The target is a carrier domain-containing protein from Sphaerobacteraceae: MTVDGAVKGPIREWLMANATGGRPVSDDQPLIRDGLLTSLMVVELVMFLEQQFGVVIDDMDVSEENFASIQAIAELVDRKRA

The starting antibody Fv, numbered sequentially along each chain, is: VH: QVQLQESGPGLVAPSQSLSITCTVSGFSLTRFTMNWVRQPPGKGLEWLGMIKRSGSTSYNSALKSRLSISKDNSKSQVFLKMNSLHTDDTARYYCARQLGGHLRYWGQGTTLTVSS VL: DIVLTQSPASLSASVGETVTITCRASGNIGSVLAWYQQKQGKSPQLLVYSASILEDGVPSRFSGSGSGTQYSLKINSLQPEDFGSYYCQHGDKSTWTFGGGTKLEIK

Here is the predicted structure of the unmutated complex.
């Protein structure tokens, strides 16, 4: 499923600023398995996603599957916006 | 460092009300859902309820009529209120910080004894 | 509401043995299950989350497994510090529950 680039862009920028020190991150790169996205960082990212996209992300939406990659996070956001 | 500390009255008479405070440090209550769990002496863990980052609450259905959870984000405090106490409410009461579907950080707990 | 049934309720074992504790859910919980250890007089401590993911700092002799309604915690080569009580836990957006607990005692 193709996800709007307007959703992925801000997510990528956040990750570059907060997780990778400015290094590029591909859409399908494993974030949790590769150690780029820690549990504490997910909490900060959830706050960012809610504010940036006007969505509500419940604690139970916070899963390894939903936060595995930029693609997965963007799909989660799209589901919450629908 | 993340710390959670419960404080409460220790001993309360039946039919009265309980108020227990969880004071947190090392994180903001605007970022984490908090849970209350109790443990009667020699028995297992019983979930009481939660207060989400937004302030919305959910409760154990068996106890919901007697429970109220609130917080003050600026004071870093979460409050548990329980009315109409019975001796069966004697337990150690814990607050715990939620992450996803589990509780990563727990306070040391505070003991409540309900006795005449 | 989901009910978690732990077995056994109590277990005696010797240092060096391998033990398995089970947690059965009354309905499919999608691997949203955590395991906690509680030593006597202490707060519970997270061991495993999402059924199989070890919390940081937990020794690798602990492992969680299972799916659907059947879950297990395995402790290989028991150490003296492993004796205590163990609880499984499941939760959703509104309701959380714990299993009844398993007391692991030294033989």

Nothing here has been measured: all structures and effects on binding are a model's predictions.

Could heavy Arg31→Lys/Arg53→Glu, in CDR-H1 and CDR-H2, cost the binder some of its grip on the target? The starting Fv cannot be placed reliably on the target, so neither arginine has known contacts.

Result: Yes, the predicted grip loosens. One substitution keeps a positive charge and the other reverses it, but the placement stays uncertain and neither can be singled out.

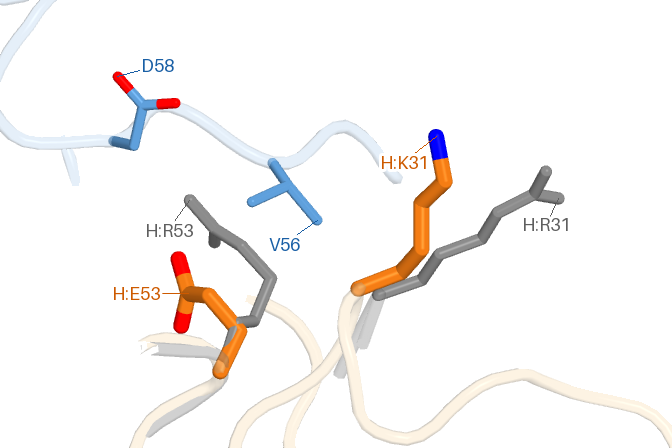
Heavy Arg31→Lys/Arg53→Glu near target Val56 and Asp58, with the old binder laid onto the new pose, old side chains in gray, new ones in orange and target residues in blue. Each close-up shows one of several predicted models, with close polar atoms joined by dashes; a bond that most other predictions lack is treated as absent in the text.

Does light Lys93→Ser confer improved recognition of the target? This CDR-L3 lysine has no established partner.

Result: No, predicted recognition worsens. Trading a long, positive side chain for a small, neutral one yields no clear binding mode, so contacts cannot explain the decline.

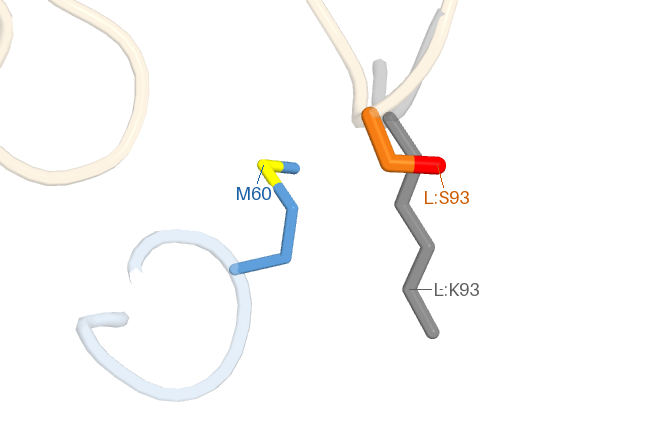
Light Lys93→Ser near target Met60, with the old binder overlaid on the new pose.

Gain, loss or no change from heavy Phe32→Leu? What this CDR-H1 ring touches in the parent sequence is unknown.

Result: A predicted loss. Leucine is still hydrophobic, so the size or flat shape of the ring may matter, though no dependable structure confirms this.

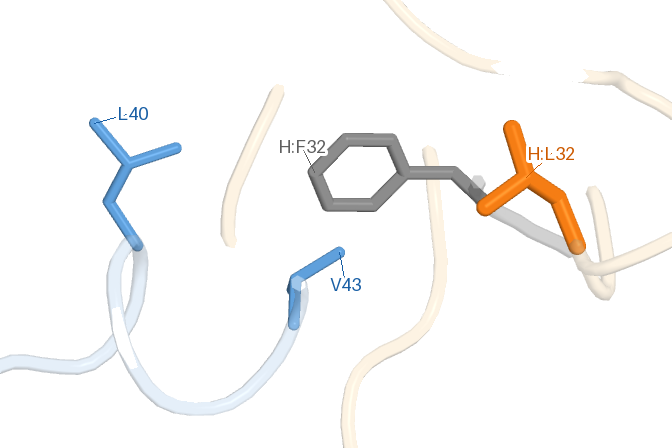
Heavy Phe32→Leu beside target Leu40 and Val43.

Does heavy Gly100→Asp/light Ile53→Leu strengthen or weaken the complex? The residues lie in CDR-H3 and CDR-L2, and neither has assignable contacts.

Result: It weakens the modelled complex, whose arrangement remains unresolved. Either the charge replacing a flexible glycine or the altered branching at light 53 could be responsible.

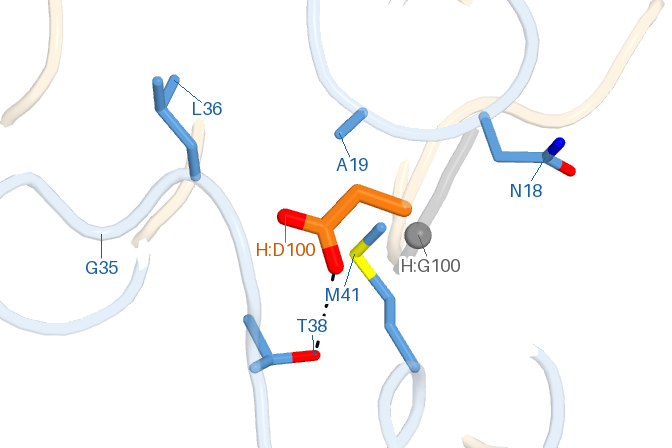
Heavy Gly100→Asp near target Leu36, Thr38 and Met41, with the old binder overlaid on the new pose.

Could heavy Gly100→Asp/Arg104→Asn/light Asp92→Glu loosen the binder's hold? These CDR-H3 and CDR-L3 residues have no known partners in the parent sequence.

Result: Yes, the hold is expected to loosen, and the Fv still finds no definite position. Both variants with heavy Asp100 fare worse, but each carries other substitutions too.

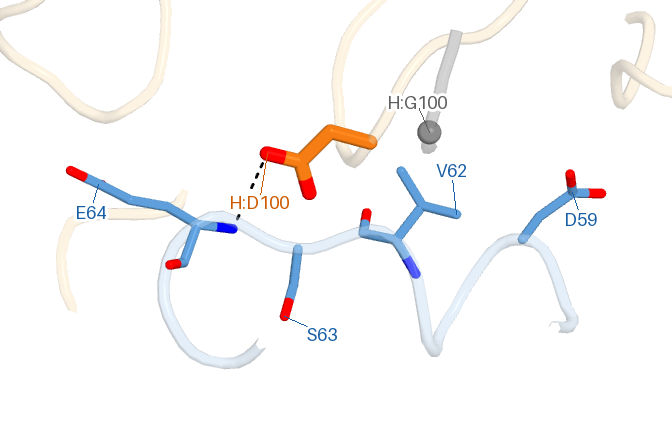
Heavy Gly100→Asp near target Asp59, Val62, Ser63 and Glu64.

Does light Gly91→Phe improve recognition of the target? The glycine sits in CDR-L3, with its contacts undetermined.

Result: No, computed recognition worsens. A large ring may crowd a spot that previously held no side chain, but the docking is too uncertain to tell.

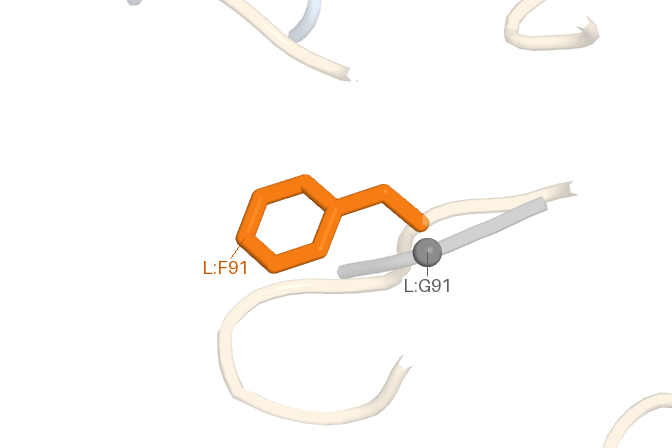
Light Gly91→Phe, with the old binder overlaid on the new pose and no target residue near enough to draw.

Gain, loss or no change from heavy Arg53→Ile/light Val32→Glu/Asp92→Trp? The positions are in CDR-H2, CDR-L1 and CDR-L3, all without established contacts.

Result: A predicted loss, again with no settled interface. This is another decline involving removal of heavy Arg53, which hints that the arginine is useful without isolating its effect.

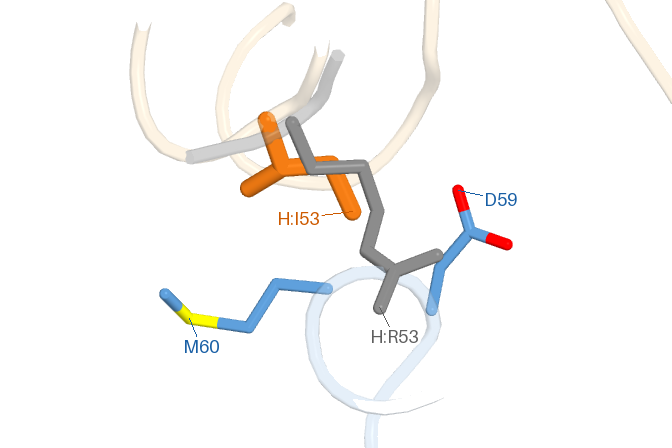
Heavy Arg53→Ile near target Asp59 and Met60, with the old binder overlaid on the new pose.

Does heavy Gly100→Phe/light Lys93→Ser strengthen or weaken the complex? Neither the CDR-H3 glycine nor the CDR-L3 lysine has an identified partner.

Result: It weakens the computed complex and leaves the orientation in doubt. Light Ser93 is already unfavorable alone, so the ring's own effect is unclear. The parent sequence is still the starting one.

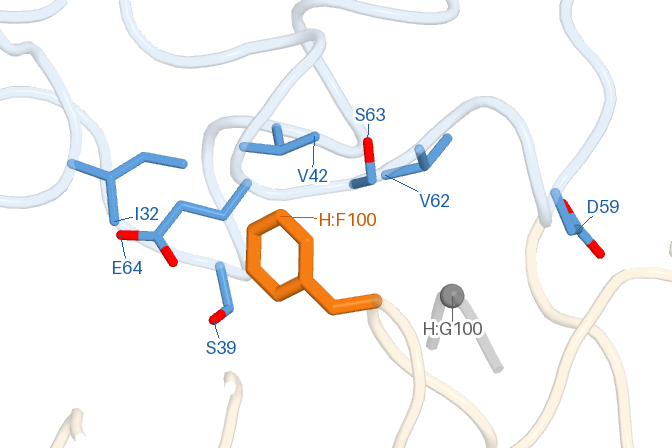
Heavy Gly100→Phe among target residues including Ile32, Ser39, Val42 and Val62.

Could light Gly91→Ala/Lys93→Asp cost the binder some of its grip? Both positions are in CDR-L3, where the parent's contacts are unknown.

Result: No, the predicted grip tightens greatly, and this variant becomes the parent sequence. The Fv now takes a credible position, with light Ala91 and Asp93 each grazing target Met60. Alanine may steady the loop without the bulk of phenylalanine. Since serine at light 93 does not help, any benefit there probably involves more than removing lysine. Such light contacts do not explain so large a gain, and the credit belongs to the pair.

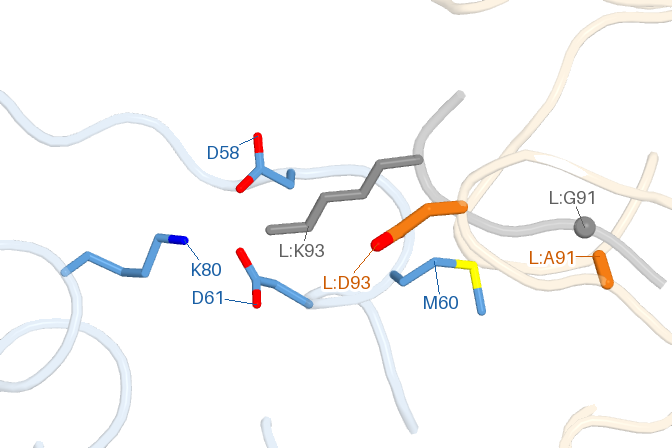
Light Gly91→Ala/Lys93→Asp near target Asp58, Met60, Asp61 and Lys80.

Does heavy Gly101→Ala/His102→Gln/light Asp92→Thr confer improved recognition? In CDR-H3, Gly101 brushes target Met60 and Val62, while His102 makes no lasting contact. Light Asp92, in CDR-L3, just reaches Met60.

Result: Yes, predicted recognition improves, and all three substitutions are kept. Heavy Ala101 now rests against Met60 and no longer reaches Val62. Heavy Gln102 stays clear of the target, and light Thr92 still grazes Met60. A methyl group meeting the nonpolar methionine is a plausible reason, though alanine is not tested alone.

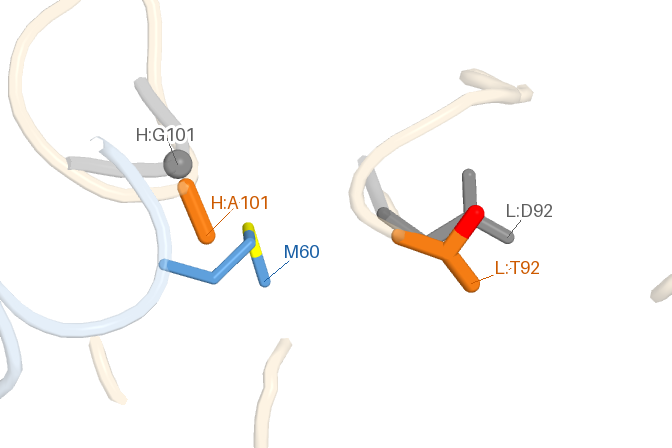
Heavy Gly101→Ala/light Asp92→Thr around target Met60.

Gain, loss or no change from heavy Arg104→Gln? This CDR-H3 arginine makes only a glancing contact with target Ser39.

Result: A predicted gain, carried into the parent sequence. Glutamine lightly touches target Ser39 and Leu40, and elsewhere light Ile53 comes to lie against target Ile32. A shorter, neutral side chain may let this helical surface settle closer to the Fv. The earlier variant with the similar heavy Asn104 fared worse, but it had other substitutions and a parent with no clear binding mode.

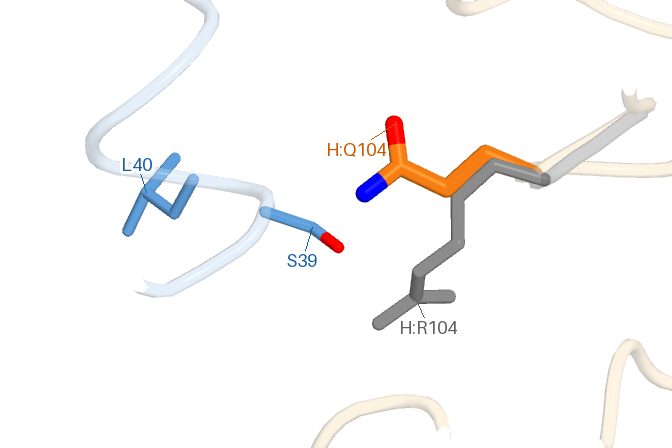
Heavy Arg104→Gln beside target Ser39 and Leu40.

Does heavy Gln104→Asp/light Tyr49→Lys strengthen or weaken the complex? The CDR-H3 glutamine skims target Ser39 and Leu40, and the framework tyrosine skims Ile32 and Ser39.

Result: It greatly weakens the modelled complex, and the parent sequence stands. Heavy Asp104 loses steady contact with the target, and light Lys49 retains only a faint touch on Ser39. The damage spreads: heavy Leu99 leaves target Val43, light Ile53 leaves Ile32, and light Glu55 loses its hydrogen bond to Ser39. New charges beside this partly hydrophobic patch may be costly to bury, or the tyrosine ring may support its neighbors. The two substitutions cannot be separated.

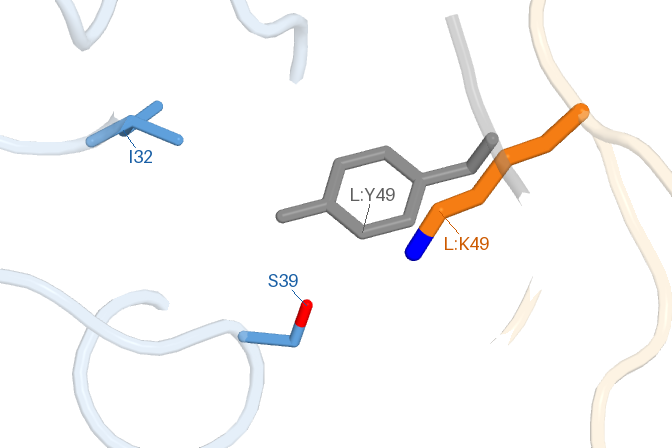
Light Tyr49→Lys beside target Ile32 and Ser39.

Could heavy Ser54→Asp cost the binder some of its hold? This CDR-H2 serine has no persistent contact with the target.

Result: No, the predicted hold stays about as before, and the substitution is not adopted. Aspartate also remains out of contact, which probably explains why its charge matters little.

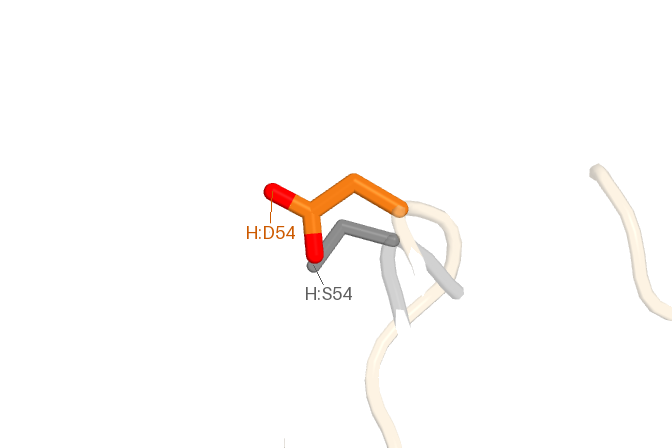
Heavy Ser54→Asp, with no target residue near enough to draw.

Does heavy Met34→Ile/light Ser94→Thr/Trp96→Ile improve recognition? The methionine is in CDR-H1 and the others are in CDR-L3, and none consistently touches the target.

Result: No; computed recognition is essentially unaffected, and the parent sequence is retained. The replacements do not engage the target either. Even losing the bulky tryptophan seems tolerated in this combination.

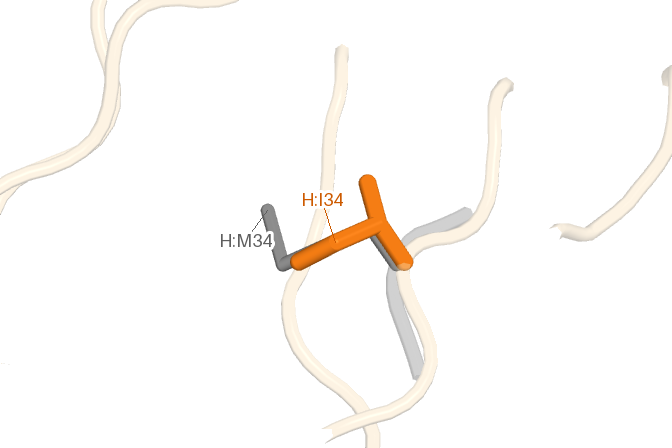
Heavy Met34→Ile, with no target residue within drawing range.

Gain, loss or no change from heavy Arg31→Ile/Leu99→Phe? In CDR-H1, Arg31 lies against target Met47 and forms a salt bridge with Glu50. In CDR-H3, Leu99 nestles against Ser39 and Val43.

Result: A predicted loss, so neither substitution is kept. Heavy Ile31 preserves the Met47 contact but cannot make the salt bridge. Heavy Phe99 keeps leucine's partners and adds target Val42 and Val62. The lost charge pairing may outweigh the wider packing, or the ring may itself fit poorly.

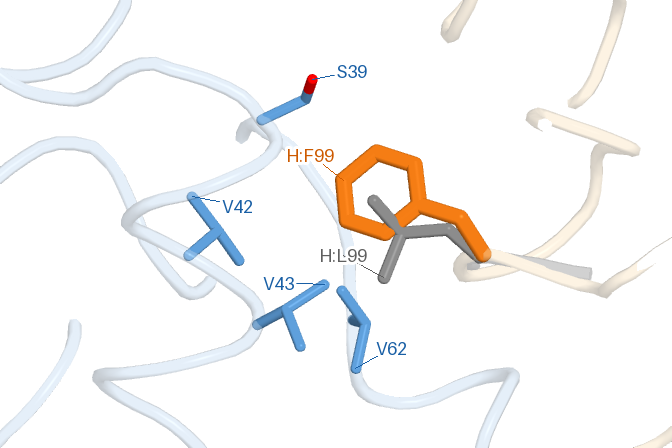
Heavy Leu99→Phe among target Ser39, Val42, Val43 and Val62.

The best design overall carries heavy Gly101→Ala/His102→Gln/Arg104→Gln and light Gly91→Ala/Asp92→Thr/Lys93→Asp. It is predicted to bind far better than the starting Fv, with a confidently modelled interface.

Its sequence is: VH: QVQLQESGPGLVAPSQSLSITCTVSGFSLTRFTMNWVRQPPGKGLEWLGMIKRSGSTSYNSALKSRLSISKDNSKSQVFLKMNSLHTDDTARYYCARQLGAQLQYWGQGTTLTVSS VL: DIVLTQSPASLSASVGETVTITCRASGNIGSVLAWYQQKQGKSPQLLVYSASILEDGVPSRFSGSGSGTQYSLKINSLQPEDFGSYYCQHATDSTWTFGGGTKLEIK

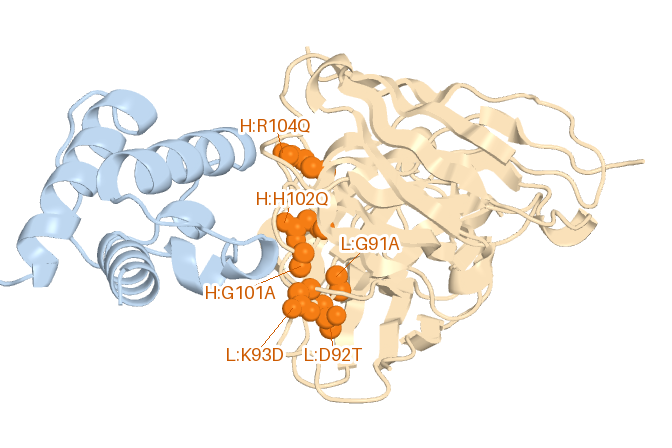
The final complex, with the target in pale blue, the binder in pale orange and side chains that differ from the start as orange spheres.

What does this target want from a binder? The predictions favor nonpolar side chains against its hydrophobic helical surfaces: heavy Phe32 and Leu99 on target Val43, a small heavy Ala101 on Met60, and light Ile53 on Ile32, with Arg33 and Glu64 alongside. They also favor arginines at heavy 31 and 53, both forming salt bridges with target Glu50. Heavy Arg31 additionally covers Met47, and Arg53 hydrogen-bonds to the backbone of Ile57.

Polar residues complete the modelled interface. Heavy Thr33 hydrogen-bonds to target Asp59, and heavy Gln98 rests against the same residue. Light Ser52 and Glu55 hydrogen-bond to target Arg33 and Ser39 respectively, while light Asp56 lies against Thr38. Near Met60, the favored CDR-L3 has the compact Ala91, Thr92 and Asp93, and near Ser39 and Leu40, neutral glutamine is preferred to arginine at heavy 104.

The predictions argue against placing charges together at heavy 104 and light 49, and against leucine at heavy 32, phenylalanine at light 91 or serine at light 93, although those last three are tested only in the starting sequence. Variants that replace heavy Arg31, Arg53 or Gly100 all fare worse, always alongside other substitutions. The changes tried at heavy 34 and 54 and light 94 and 96, which lack steady target contact, are expected to make little difference.